Researcher: A phenylalanine in a target loop meets side chains from two helices of this minibinder. The target is a DUF5004 domain-containing protein from Chitinophaga.

Target sequence: MTTKNLFHRAGHLCIVLLLMLAGSCKQSEVVVAEAQKDISGDWRISKAVRNGIDITTLADFSQFRIHFTADNKYSLENPLPFVVSKDGSYSLDDPAYPFRLTFTPTGDSAVSTTFNYPVVNGARTIVFSFSPGCSSNTYLYTLQRVQP

Starting binder: NRVEEILEKYKGLINKPDEFLDNLKVEARDLLENEGESAEETEKFIEETIEEVAKQSKKAEEYKEDGKHFLERFKEYRQ

Predicted complex (target, then binder):
Amino acid sequence: MTTKNLFHRAGHLCIVLLLMLAGSCKQSEVVVAEAQKDISGDWRISKAVRNGIDITTLADFSQFRIHFTADNKYSLENPLPFVVSKDGSYSLDDPAYPFRLTFTPTGDSAVSTTFNYPVVNGARTIVFSFSPGCSSNTYLYTLQRVQP
Amino acid sequence: NRVEEILEKYKGLINKPDEFLDNLKVEARDLLENEGESAEETEKFIEETIEEVAKQSKKAEEYKEDGKHFLERFKEYRQ
């Protein structure tokens, strides 16, 4: 018993279950009070790149929408080639600094994609990279939140 | 050097660790995936950038906590 007020003296029952251990590495603040990312909302494609070539103006991307809910569901509107083709659930691999987003279409296997969430011109954007069908075609979609 | 370039590029974010680190993630992934940097050199770049931004930021303690978590996540996903 060495650090926090999460422990109790002689009993130590609750602490022993969590602590069985000098290791304490699990006790060393796995859960920190850092900002958690929330991508819920409605998103549109603002830029599309295929195999390094900007194709944003070569096709009509303006009708595509992806909607993320706060209860971890997503839905697609006016679908285009994308990571998945059906609605379903999603998860981020880390709440604070996600490196991957996983889509689980209803009734299908989960699909993970690389995920970047940079601030560009003062606004958060989402960047997805994916290769539908043949792995020799890589798309990169940059998304912006739809303004209400 | 590259650390200085990144700090200048994102100078408007130095007091917003959650935003700075997400943008640093983009730069680090570009180094690893597109410029052929080794994982070890990319990790060093991340560490040096976080150390330097913490010196310049009003949010130094947040960089220490968030930067440690961020680097551990990067190490997991480069595998």

Modeller: All structures and binding outcomes here are computed predictions, with no experimental measurement behind them.

Researcher: What does p.Tyr77Phe, in binder helix 4, do?

Modeller: It ties by the score, so the starting design remains the reference, our best so far. Either ring rests against target Phe99 and Arg100, suggesting that the hydroxyl is dispensable.

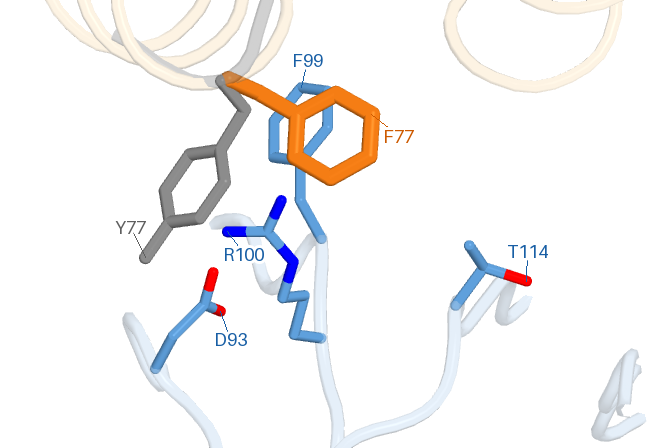
The p.Tyr77Phe site, with the old side chain gray, the new one orange, and target residues including Phe99 and Arg100 blue. In every panel, a dashed line is a polar contact in that particular model; the discussion ignores those that don't recur across predictions.

Researcher: And p.Asp66Pro with p.Phe74Val, in the same helix?

Modeller: That pair is far inferior by the score. Asp66 hydrogen-bonds to target Tyr97 and Phe74 contacts target Phe99, but the variant cannot be placed reliably. Proline may distort the helix, or valine may be too short.

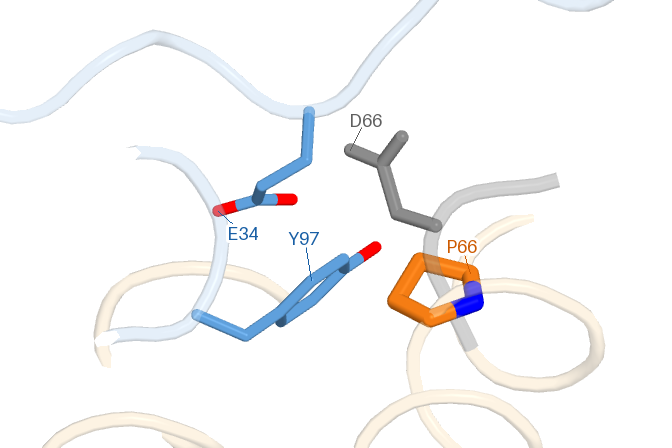
The p.Asp66Pro site beside target Glu34 and Tyr97.

Researcher: What about p.Phe74Ile alone?

Modeller: It is inferior by the score. Isoleucine still reaches target Phe99, but binder Phe70 loses its contact there. An aromatic ring at 74 may support this cluster better.

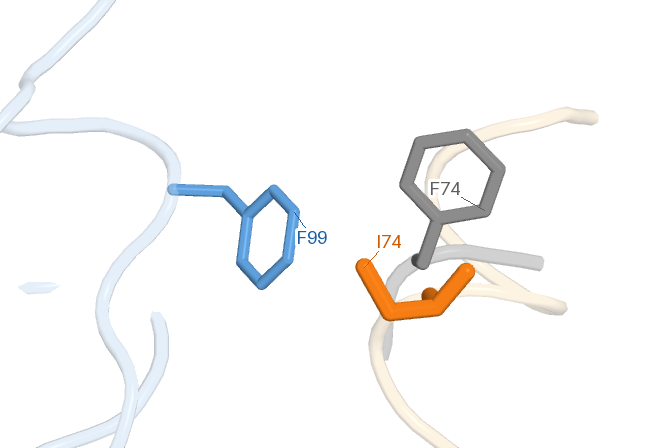
Mutation p.Phe74Ile with target Phe99.

Researcher: How does p.Arg29His fare, in helix 2?

Modeller: The score is about level. Arginine lies against target Thr114, whereas histidine only grazes that area. New hydrogen bonds from binder Lys25 and Tyr77 may compensate.

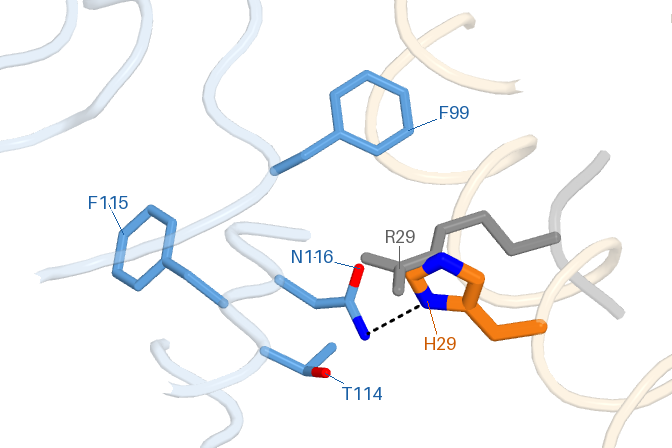
Mutation p.Arg29His near target Phe99, Thr114 and Asn116.

Researcher: And p.Asn23Val, also in helix 2?

Modeller: By the score it is far inferior. Asparagine sits against target Pro118 and hydrogen-bonds to the backbone of target Val119. Valine's side chain cannot make that bond, which may be why no dependable binding position emerges.

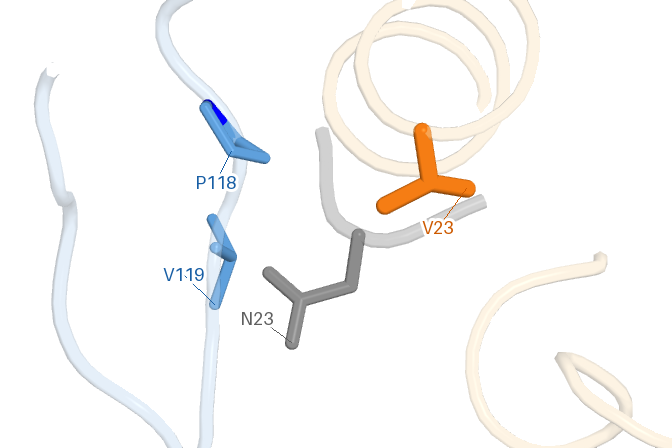
The p.Asn23Val site with target Pro118 and Val119.

Researcher: This round pairs p.Asp18Trp in helix 2 with p.His69Lys in helix 4.

Modeller: They roughly match the reference. Tryptophan trades a salt bridge to target Arg124 for a backbone hydrogen bond and broad packing, including on target Ala35 and Tyr97. Lysine loses histidine's hydrogen bond to target Asp94 and scarcely reaches target Glu34. Gains and losses may cancel.

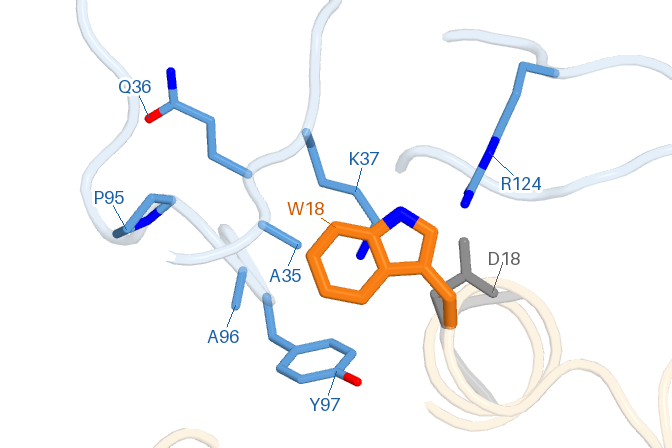
Mutation p.Asp18Trp among target Ala35, Lys37, Tyr97 and Arg124.

Researcher: What of p.Pro17Trp with p.Leu21Gln, both in helix 2?

Modeller: The result is inferior by the score. Position 17 hardly meets the target either way, while glutamine puts a polar group where leucine touches target Tyr97. Binder His69 also loses its hold on target Asp94. Neither mutation can be singled out.

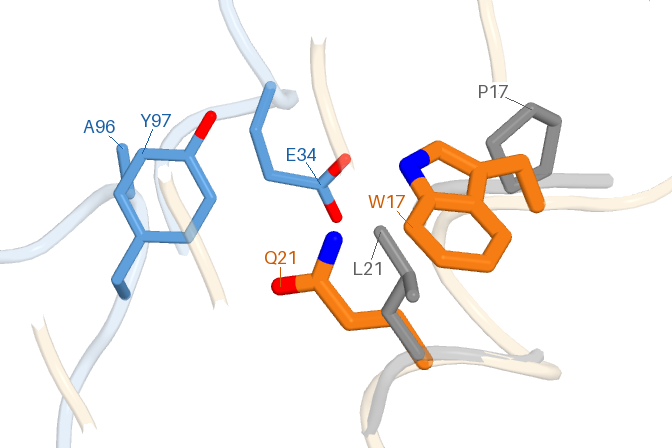
Mutations p.Pro17Trp and p.Leu21Gln with target Glu34 and Tyr97.

Researcher: And p.Asp18Leu with p.Tyr77Ala?

Modeller: This is also inferior by the score. Leucine contacts target Tyr97 but gives up the salt bridge to target Arg124. Alanine keeps target Phe99 but no longer reaches Arg100 beside it. Either loss could matter.

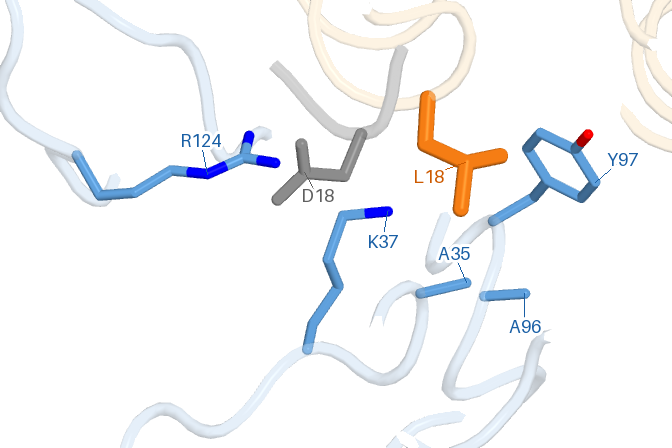
Mutation p.Asp18Leu near target Tyr97 and Arg124.

Researcher: What happens with p.Leu21Ala and p.Lys25Leu?

Modeller: The score hardly moves. Alanine still touches target Tyr97. Leucine stays against target Phe99 but lacks lysine's hydrogen bonds to the target backbone at Pro98 and Phe115. Binder Arg73 gains one to the backbone of target Tyr97, perhaps offsetting that.

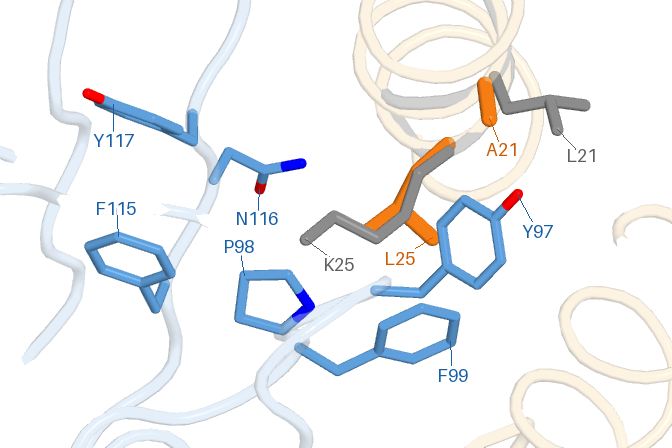
Mutations p.Leu21Ala and p.Lys25Leu with target Tyr97, Pro98, Phe99 and Phe115.

Researcher: How about p.Arg73Trp with p.Tyr77Ala, in helix 4?

Modeller: Together they are far inferior by the score, with no trustworthy model of the complex. Arg73 forms a salt bridge with target Asp93, which tryptophan cannot replace. That is a plausible cause, but the Tyr77 ring disappears too.

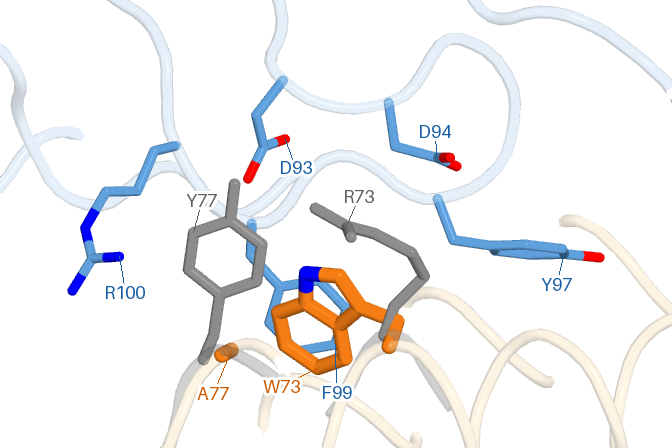
Mutations p.Arg73Trp and p.Tyr77Ala drawn on the reference pose, with target Asp93, Phe99 and Arg100.

Researcher: And p.Leu21Asn with p.Asp22Glu?

Modeller: The score marks them as inferior. Asparagine adds a hydrogen bond to target Tyr97. Asp22 pairs with target Lys37 and Arg124, whereas the longer glutamate keeps only the Lys37 salt bridge, so reach may matter as well as charge.

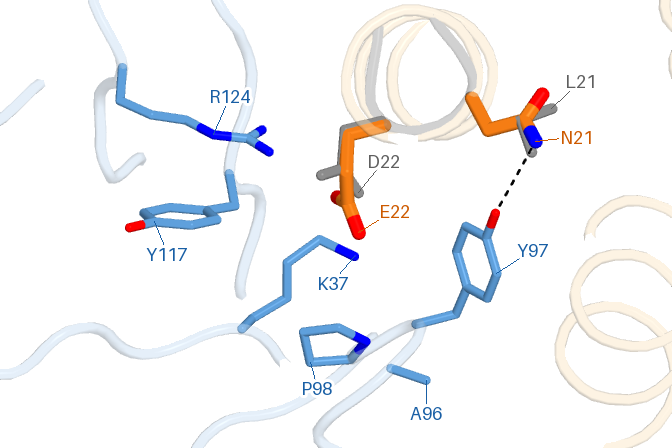
Mutations p.Leu21Asn and p.Asp22Glu near target Lys37, Tyr97 and Arg124.

Researcher: What does p.Arg29Ile do?

Modeller: It is superior by the score and becomes the reference. Contact shifts from target Thr114 to Phe99. A branched hydrocarbon probably suits that aromatic surface, which histidine only brushes.

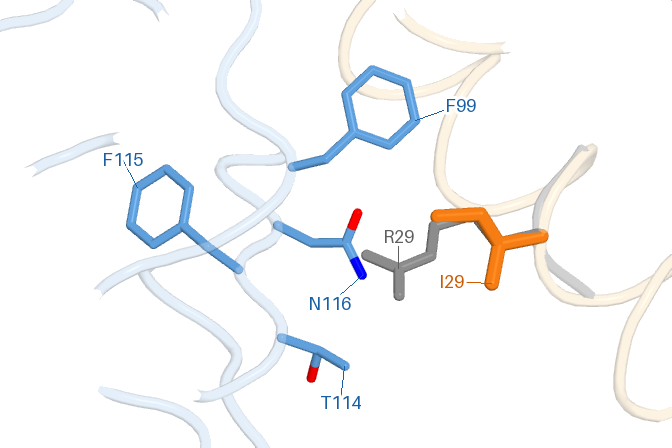
Mutation p.Arg29Ile beside target Phe99 and Thr114.

Researcher: With Ile29 in place, what about p.Asp66His and p.His69Arg?

Modeller: The pair is superior by the score, and both carry forward. His66 removes a negative charge near target Glu34 and hydrogen-bonds to the backbone of target Val32. Arg69 replaces histidine's hydrogen bonds to target Glu34 and Asp94 with a salt bridge to Glu34. Binder Glu62 and Glu65 also settle against target Val31. Better charge matching is a likely reason, though the credit cannot be divided.

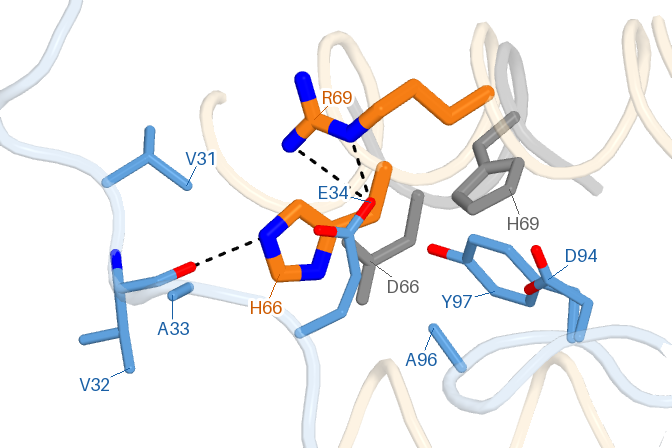
Mutations p.Asp66His and p.His69Arg with target Val32, Glu34 and Asp94.

Researcher: From there, p.Arg69Leu with p.Arg73Pro?

Modeller: That round is inferior by the score. Leucine meets target Tyr97 and proline still touches target Phe99, but the salt bridges to target Glu34 and Asp93 vanish. Proline may also strain helix 4.

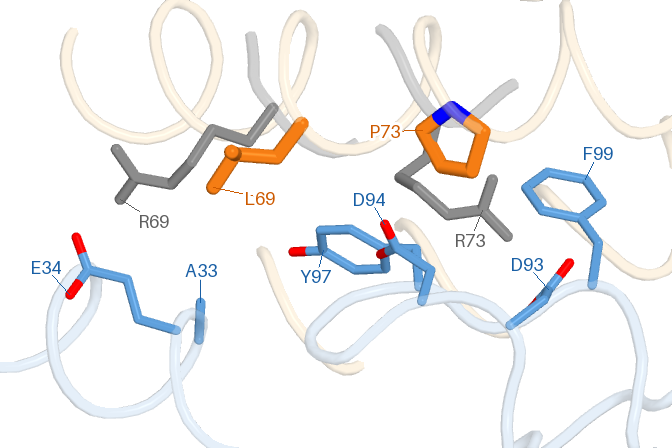
Mutations p.Arg69Leu and p.Arg73Pro among target Glu34, Asp93, Tyr97 and Phe99.

Researcher: And p.Lys25Arg?

Modeller: It scores about the same, so lysine stays. Arginine preserves the hydrogen bonds to target Pro98, Phe115 and Asn116 and adds one to target Tyr117, without evident benefit.

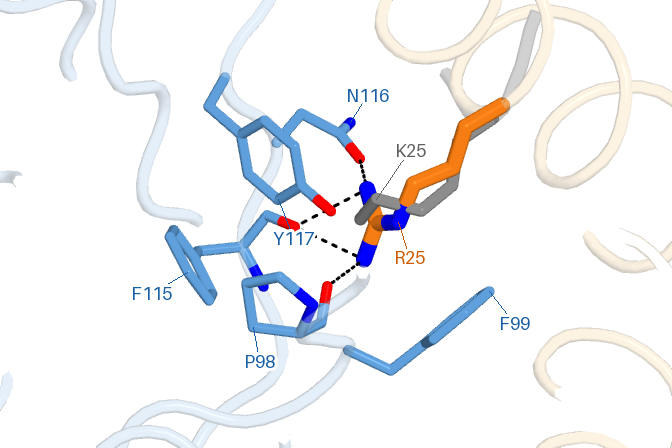
Mutation p.Lys25Arg with target Pro98, Phe115, Asn116 and Tyr117.

Researcher: What about p.Asp22Glu with p.Tyr77Phe?

Modeller: By the score, they are inferior to the reference. Glutamate bonds to the backbone of target Tyr117 but forfeits the salt bridges to target Lys37 and Arg124. Phe77 keeps contact with target Phe99, though binder Ile29 loses it. Since p.Tyr77Phe alone is neutral in the starting design, glutamate is the likelier cause.

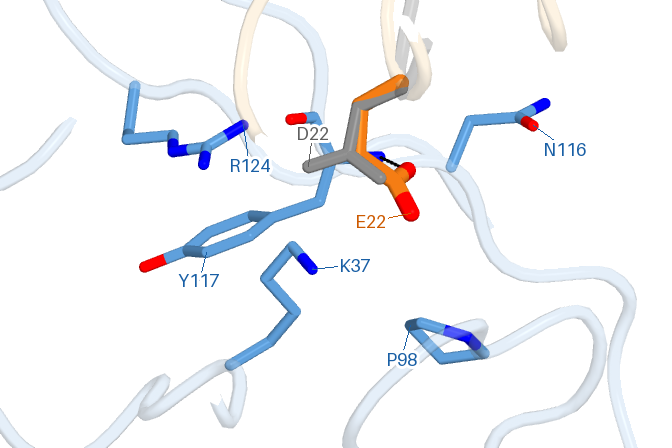
Mutation p.Asp22Glu near target Lys37, Tyr117 and Arg124.

Researcher: Which design is best overall?

Modeller: The one carrying p.Arg29Ile, p.Asp66His and p.His69Arg. It is far superior to the start by the score, and its interface is predicted with confidence.

Final binder: NRVEEILEKYKGLINKPDEFLDNLKVEAIDLLENEGESAEETEKFIEETIEEVAKQSKKAEEYKEHGKRFLERFKEYRQ

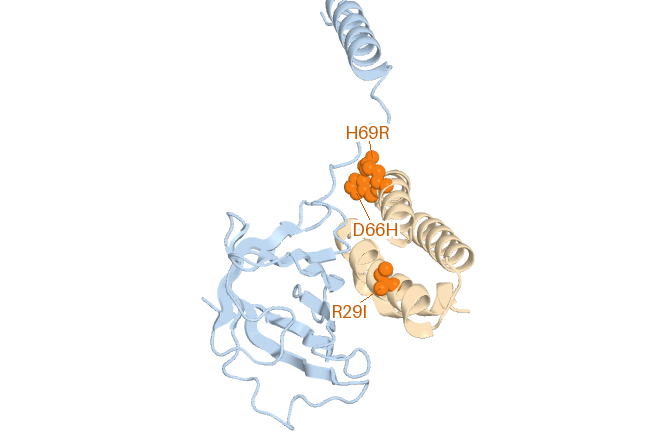
The whole final complex, with the target pale blue, the binder pale orange and side chains that differ from the start as orange spheres.

Researcher: So what does this target want from a binder?

Modeller: The predictions favor nonpolar packing around target Phe99, with isoleucine at binder position 29, phenylalanine at 74 and probably an aromatic ring at 77. Around that patch they favor matched charges: binder Asp22 facing target Lys37 and Arg124, binder Arg73 facing target Asp93, and binder His66 and Arg69 together beside target Glu34. They also favor binder Asn23, whose amide reaches the backbone of target Val119.

Binder position 25 appears more tolerant, and 18 may be too. The predictions argue against valine at 23 and isoleucine at 74. Less certainly, because those mutations come in pairs, they also discourage glutamate at 22, polar amides at 21 and proline within helix 4.